Side-chain replacements in a nanobody against a Clostridium nuclease domain protein

Target sequence: MKKMYRIYKKVGNLNISLIEELIEYDFPSSVYISSRVINHIIKKHGKQFTKTVKNNIIKIMEEIIRCPDYIGIDPLRINSGALELVKKIDSNILLALEYDEEGQYIYVATMYPITESRMISRLNSGRLISCNDEETQDIF

Starting nanobody (VHH): QVQLQESGGGLVQPGGSLRLSCAASGTNLSLWSAGWYRQAPGKERELVASIGVRDTTKYAESVEGRFTISRDNVKNTLYLQMNSLKPEDTAMYYCRDKGSRSWGQGTQVTVSS

The predicted pose of the binder on its target:
Amino acid sequence: MKKMYRIYKKVGNLNISLIEELIEYDFPSSVYISSRVINHIIKKHGKQFTKTVKNNIIKIMEEIIRCPDYIGIDPLRINSGALELVKKIDSNILLALEYDEEGQYIYVATMYPITESRMISRLNSGRLISCNDEETQDIF
Amino acid sequence: QVQLQESGGGLVQPGGSLRLSCAASGTNLSLWSAGWYRQAPGKERELVASIGVRDTTKYAESVEGRFTISRDNVKNTLYLQMNSLKPEDTAMYYCRDKGSRSWGQGTQVTVSS
Repeated sequence: MKKMYRIYKKVGNLNISLIEELIEYDFPSSVYISSRVINHIIKKHGKQFTKTVKNNIIKIMEEIIRCPDYIGIDPLRINSGALELVKKIDSNILLALEYDEEGQYIYVATMYPITESRMISRLNSGRLISCNDEETQDIF
Repeated sequence: QVQLQESGGGLVQPGGSLRLSCAASGTNLSLWSAGWYRQAPGKERELVASIGVRDTTKYAESVEGRFTISRDNVKNTLYLQMNSLKPEDTAMYYCRDKGSRSWGQGTQVTVSS
């Protein structure tokens, strides 16, 4: 019997090479979402999204997973594999992921717009790092 | 401004022990993977040991069983305990924080009779 009691839909694959280099932990690549989490995101954060984002939540998740601008770790949830992906759409959208180690899958926990001040604070503390420029590539 | 300051190197006889430290400021060594690298004269810099998220560790084959990597999140410090040292461990040892992509300036370890 599978350990998953909910219906999950796949929404993408993590960039394994980036994850392995920065984290050095063997995460599965596949990311899943449930309808309960979609409803939670809309109920809790729906007023914070533009109409375009609300109408395209799954597509936005897929884009964030495919090509994030930033990757982060929630220090309060490190032991649960609490990865964060951020991408600038109309604002910076944060996708929070969790790792179910027993079930060996990653799932979307929540999604919300992150303020510019929180972005700066997290970049300065090292909780969030850029994925896609000379800073990330270590050009020297 | 990220700074990594290594210490604890020195001259030691074969079979001896040293403990290297890397104190960090401007970055949090507990968030992302971090590690120790070494470079002997005329050789390429090589990974010695790394510690990842959730405290997973990895060691070069040449040091496994003899070296132990660890970190102290309160002191924001990375350690390398080096036991049963051999002349081939002689090198400059560098701390690396992969989140900030920073290197320390290195600390020399010399193992000779």

The target is a Clostridium protein containing a Phage-Barnase-EndoU-ColicinE5/D-RelE like nuclease 3 domain. The site combines a hydrophobic patch (Leu22, Ile23, Ile71, Ile73, Pro75, Ile78, Ile129) with Tyr25, the loop at Gly126 and Arg127, and acidic residues including Glu21, Glu24 and Glu101. The nanobody's CDR1 covers the patch, CDR2 runs along target residues 23 to 25, and CDR3 brings basic side chains.

Structures and binding verdicts all come from predictions of the interface, not from measurement. Numbering is sequential along each chain, with no antibody scheme. Replacements are always in the nanobody, and the residues they contact are the target's. Each mutant is built on and compared with the baseline, the best design so far.

Changing leucine 31 to tyrosine in CDR1 is expected to help. Leucine rests against the target's Pro75, Ile78 and Arg127. Tyrosine keeps Pro75 and Arg127 and trades Ile78 for Ile73 and Gly126, so the broad ring probably covers this surface more fully. The nanobody's Arg54 loses a hydrogen bond to Tyr25, but the mutant becomes the baseline.

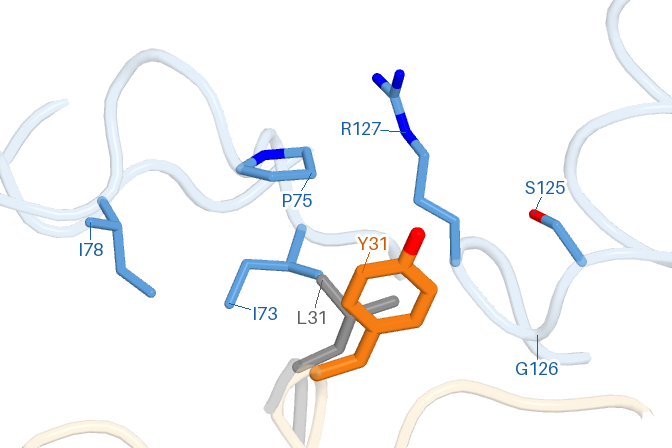
Leucine 31 to tyrosine near target Ile73, Pro75, Gly126 and Arg127, with the old side chain gray, the new one orange and target residues blue. Only one of the repeated predictions is pictured each time, with dashes for its possible hydrogen bonds; the description keeps to bonds found in a majority of the models.

With arginine 101 to proline in CDR3, the nanobody is predicted to bind far worse. Arginine lies against the target's Thr136, while proline finds no stable partner. The binder shifts, bringing its Val2 and Thr27 onto Ser125 and breaking the hydrogen bonds from its Ser50 to Glu24 and its Val53 to Ile23. Both the lost charge and proline's constrained backbone could contribute.

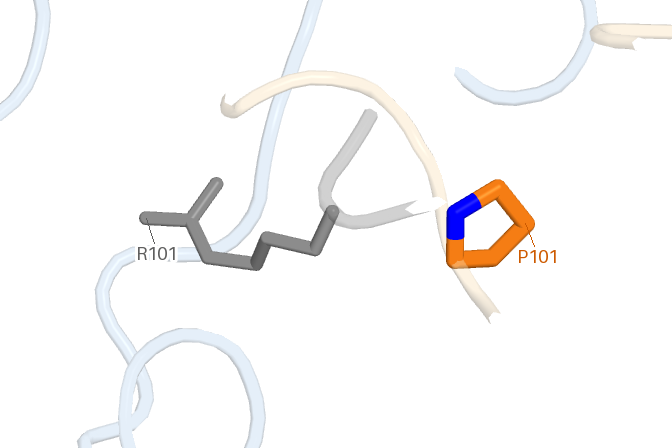
Arginine 101 to proline, with the old binder laid onto the new pose and no target residue close enough to draw.

Glycine 52 to aspartate in CDR2 is strongly disfavored by the calculation. Glycine only grazes the target's Ile23 and Glu24, and the mutant cannot be placed reliably. A likely reason is that aspartate adds bulk in a tight spot and a negative charge beside Glu24.

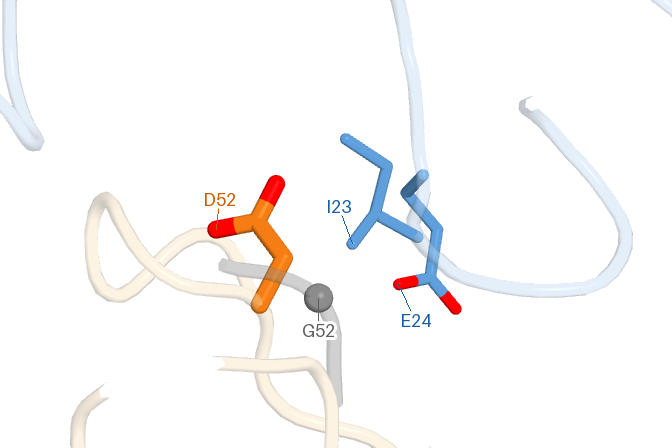
Glycine 52 to aspartate, with target Ile23 and Glu24.

Combining asparagine 28 to serine, tryptophan 32 to methionine and serine 33 to histidine gives a much poorer predicted binder, with no dependable pose. Asn28 only brushes the target's Ser125, but Trp32 sits among Leu22, Ile23, Ile71, Gly72, Ile73 and Ile129, and Ser33 hydrogen bonds to the backbone of Glu21 and Leu22. Losing the ring or crowding position 33 could be responsible, though this mutant cannot separate the three CDR1 changes.

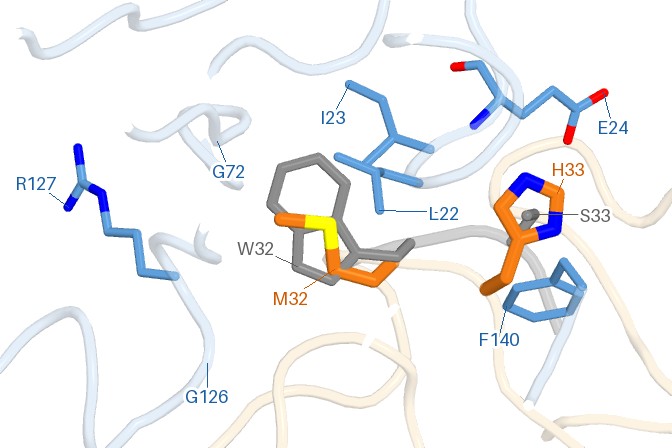
Tryptophan 32 to methionine and serine 33 to histidine, with target Leu22, Ile23, Glu24, Gly72 and Gly126.

Arginine 96 to tyrosine in CDR3 makes the nanobody far less likely to bind, by the model, and leaves its placement uncertain. Arg96 has no persistent target contact in this baseline, so contacts don't explain the result. Its charge may suit the acidic surroundings, or it may support the loop.

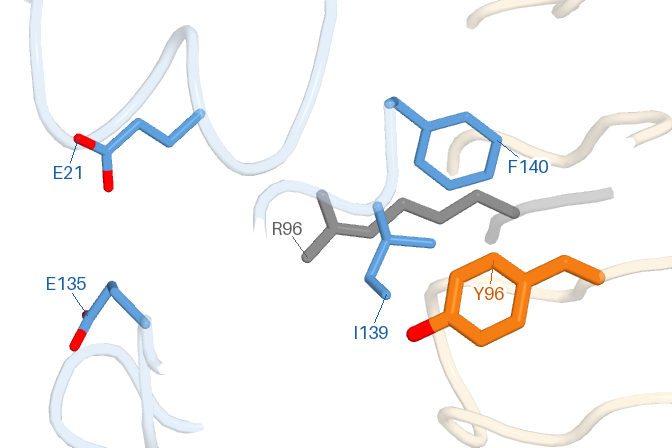
Arginine 96 to tyrosine, with target Glu21, Glu135, Ile139 and Phe140.

Tyrosine 31 to glutamate is expected to hurt badly. The ring's packing against the target's Ile73, Pro75, Gly126 and Arg127 gives way to a complex with no settled arrangement. Even with Arg127 nearby, a carboxylate seems a poor match for this largely nonpolar surface.

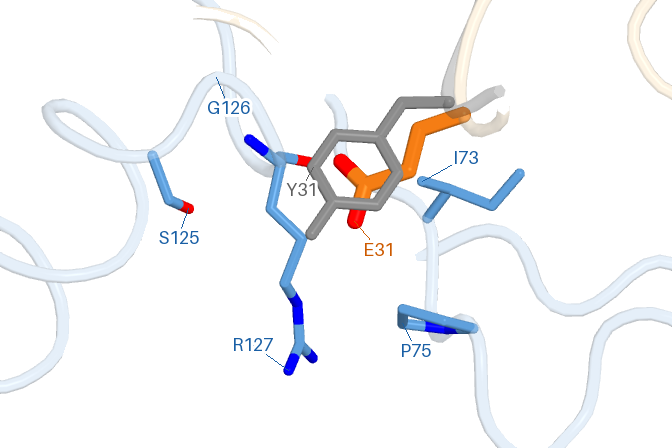
Tyrosine 31 to glutamate laid onto the earlier pose, with target Ile73, Pro75, Gly126 and Arg127.

The calculation favors serine 33 to alanine. Serine's hydroxyl bonds to the target backbone at Glu21 and Leu22 disappear, but the main-chain hydrogen bond with Leu22 survives, and alanine packs against Ile23 as well as Glu24. The nanobody's Arg54 also regains its bond to Tyr25. A snug methyl group apparently serves better here than a hydroxyl, and Ala33 joins Tyr31 in the baseline.

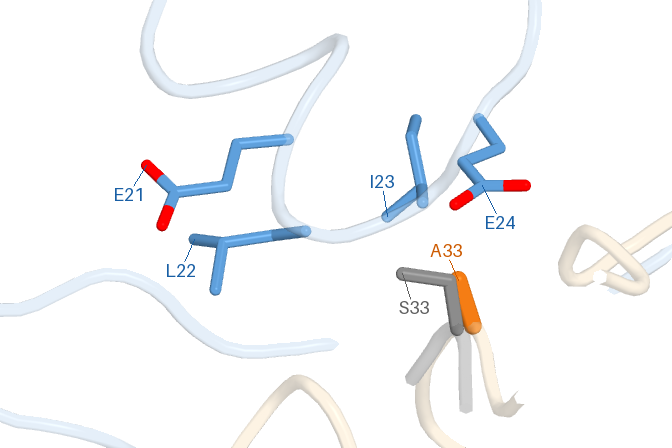
Serine 33 to alanine, with target Glu21, Leu22, Ile23 and Glu24.

The tryptophan 32 to glutamine mutant is predicted to bind far worse and has no trustworthy pose. Tryptophan fills the hydrophobic patch, touches the target's Arg127 and hydrogen bonds to the backbone of Gly126. Glutamine can donate a hydrogen bond too, but presumably cannot replace that large nonpolar face.

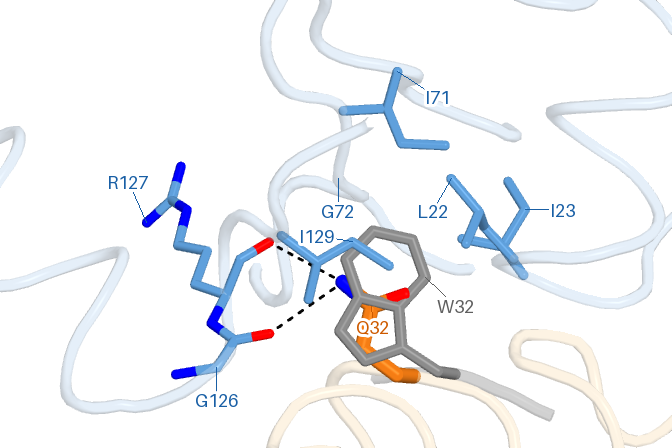
Tryptophan 32 to glutamine, with target Leu22, Ile23, Ile71, Gly126 and Ile129.

Reverting tyrosine 31 to leucine gives a poorer predicted binder. Leucine holds on to the target's Pro75 and Arg127 but misses Ile73 and Gly126. A salt bridge that the nanobody's Arg96 makes with Asp138 in this baseline also goes. The result agrees with the earlier swap and suggests that the ring's reach matters.

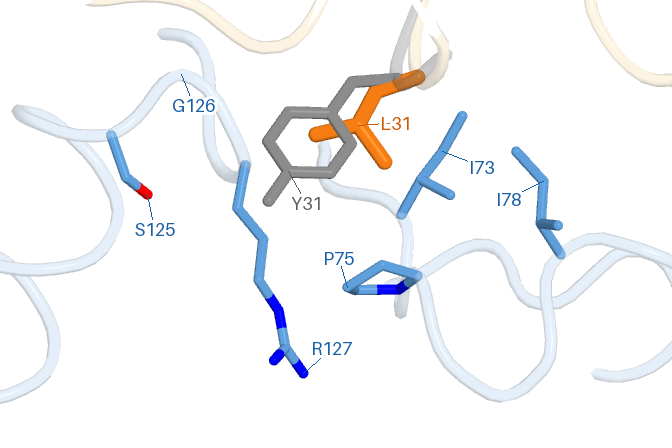
Tyrosine 31 to leucine, with target Ile73, Pro75, Gly126 and Arg127.

Together, tyrosine 31 to histidine, serine 50 to alanine and glycine 52 to aspartate are heavily disfavored by the calculation, which finds no reliable docking. They shrink the ring at 31, remove the hydroxyl that bonds to the target's Glu24, and put an acid next to that glutamate. Asp52 was very damaging alone, so this says little about the other two.

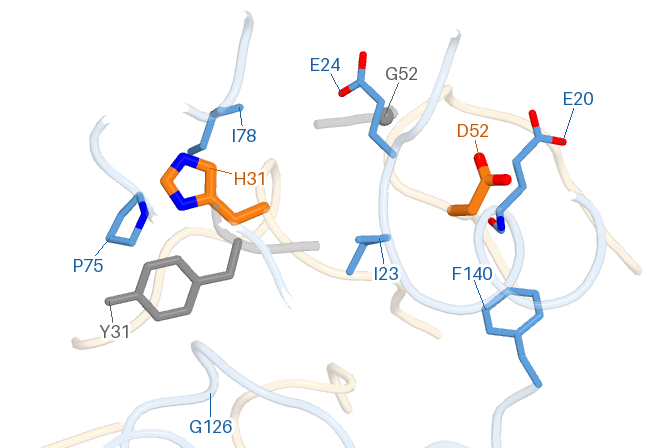
Tyrosine 31 to histidine and glycine 52 to aspartate, with target Ile23, Glu24, Pro75 and Gly126.

Arginine 54 to lysine in CDR2 leaves predicted binding about the same. Like arginine, lysine packs against and hydrogen bonds to the target's Tyr25, and bonds to the backbone of Asn79. The salt bridge to the target's Glu101 is lost, as is the packing of the nanobody's Thr56 on Tyr25, while its Arg101 gains contact with Glu135. Either long, basic side chain seems adequate, and the baseline keeps arginine.

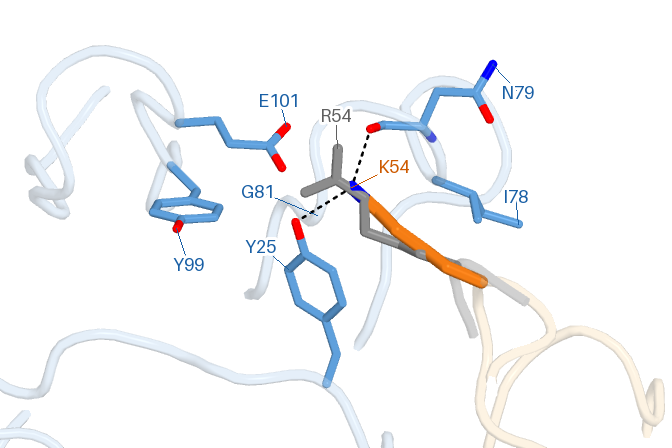
Arginine 54 to lysine, with target Tyr25, Asn79 and Glu101.

A mutant carrying asparagine 28 to glycine, alanine 33 to arginine and arginine 96 to tyrosine is much less likely to bind, by the model, and yields no credible pose. Asn28 is peripheral, but arginine may not fit where Ala33 meets the target's Leu22 and Ile23, and Tyr96 cannot form the salt bridge to Asp138. Tyr96 was already costly alone, so the other effects remain unknown.

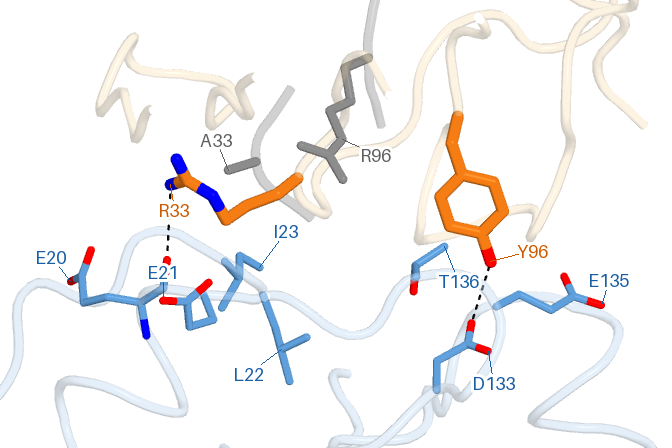
Alanine 33 to arginine and arginine 96 to tyrosine, with target Glu21, Leu22, Ile23 and Glu135.

Arginine 54 to isoleucine is expected to hurt. Isoleucine still packs against the target's Tyr25 but offers no polar link to it, Asn79 or Glu101. The nanobody's Thr56 and Arg96 also lose their contacts with Tyr25 and Asp138, respectively. Since lysine is tolerated, the position probably needs length and a charged, hydrogen-bonding tip.

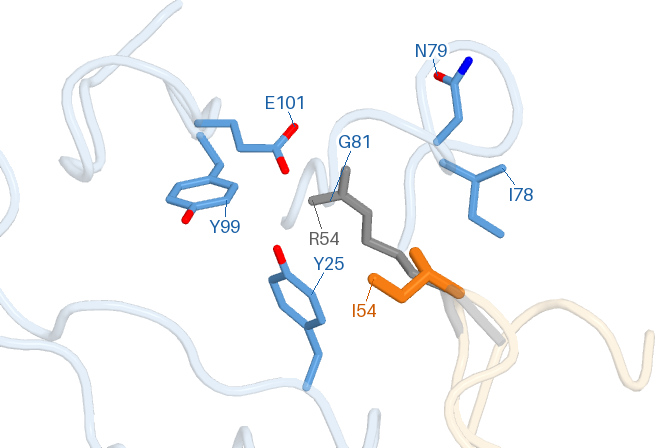
Arginine 54 to isoleucine, with target Tyr25, Asn79 and Glu101.

Serine 30 to glycine in CDR1 makes essentially no difference to predicted binding. Both residues merely skim the target's Ile78, and the nanobody's Arg54 drops its hydrogen bond to Tyr25 at no evident cost. The baseline keeps serine.

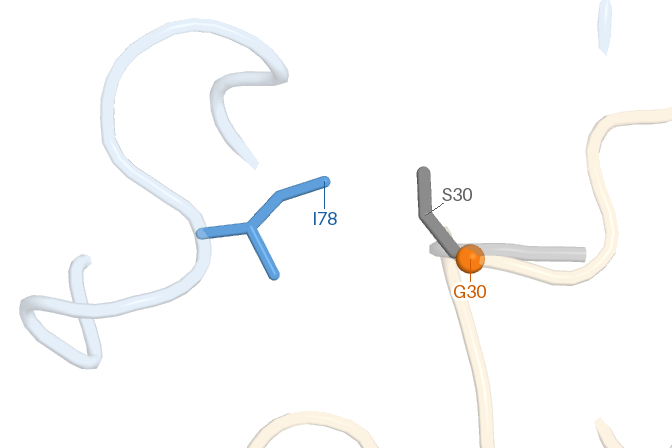
Serine 30 to glycine, with target Ile78.

With tyrosine 31 to leucine, lysine 98 to phenylalanine and arginine 101 to glycine, the nanobody is a far poorer predicted binder whose position is unresolved. In the baseline, Lys98 forms a salt bridge with the target's Glu24, and Arg101 with Glu21 and Asp138. Leu31 alone costs less, so stripping charge from CDR3 plausibly adds to the damage, though neither CDR3 replacement is isolated.

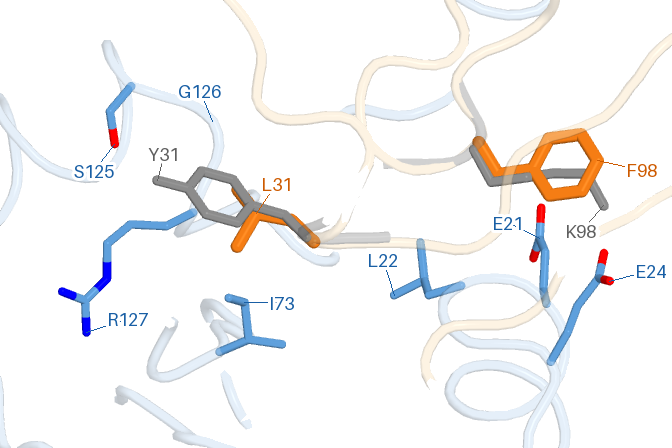
Tyrosine 31 to leucine and lysine 98 to phenylalanine laid onto the earlier pose, with target Glu21, Glu24, Ile73 and Arg127.

The combination of arginine 54 to lysine, threonine 56 to asparagine and lysine 98 to arginine is predicted to bind better. Lys54 keeps the target's Tyr25 packing, Asn79 backbone bond and Glu101 salt bridge, but not the hydrogen bond to Tyr25. Asn56 preserves threonine's bond to the Glu24 backbone while leaving Tyr25. Arg98 retains the Glu24 salt bridge and adds a bond to the Glu21 backbone.

Elsewhere, the nanobody's Tyr31 gains Ile78, its Ala33 loses Glu24 and its Arg96 loses Asp138. Lys54 alone was neutral and Arg98's added bond could explain the gain, but no single replacement can be credited. All three enter the baseline.

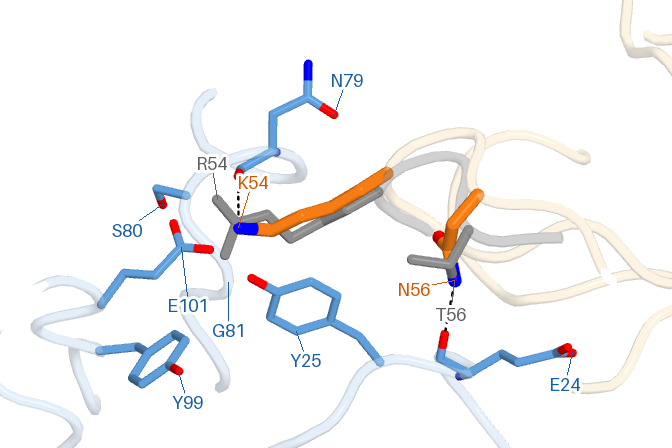
Arginine 54 to lysine and threonine 56 to asparagine, with target Glu24, Tyr25, Asn79 and Glu101.

That mutant is the best overall, carrying Tyr31, Ala33, Lys54, Asn56 and Arg98. Its interface is confidently modelled, and it is predicted to bind far better than the starting nanobody.

Final sequence: QVQLQESGGGLVQPGGSLRLSCAASGTNLSYWAAGWYRQAPGKERELVASIGVKDNTKYAESVEGRFTISRDNVKNTLYLQMNSLKPEDTAMYYCRDRGSRSWGQGTQVTVSS

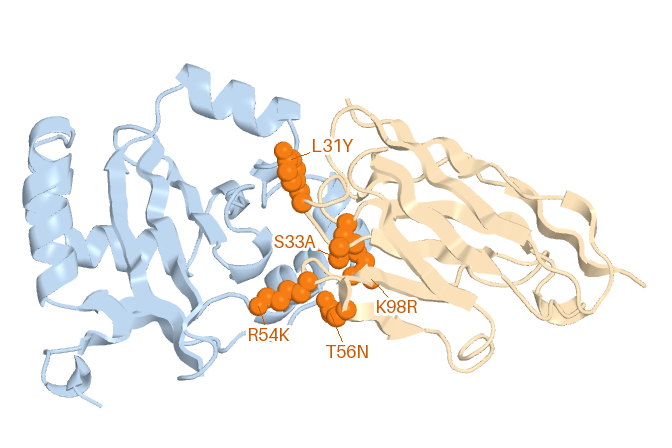
The whole final complex, with the target pale blue, the binder pale orange and side chains that differ from the start as orange spheres.

For this target, the predictions favor an aromatic CDR1: tryptophan at 32 in the hydrophobic patch and tyrosine at 31 spanning the target's Ile73, Pro75 and Arg127. Alanine suits 33, where the main chain pairs with Leu22. In CDR2, the best design keeps Gly52, pairs Val53 with the Ile23 backbone, and bonds to Glu24 through Ser50 and Asn56. Position 54 does best with arginine or lysine reaching toward Tyr25, Asn79 and Glu101.

The predictions also favor a basic CDR3, with Arg98 at the target's Glu24 and arginine kept at 96 and 101, although the partners of those two vary between models (the nanobody's Arg101 ends up with Asp133). They argue against acids at 31 or 52, giving up the ring at 32, isoleucine at 54, tyrosine at 96 and proline at 101.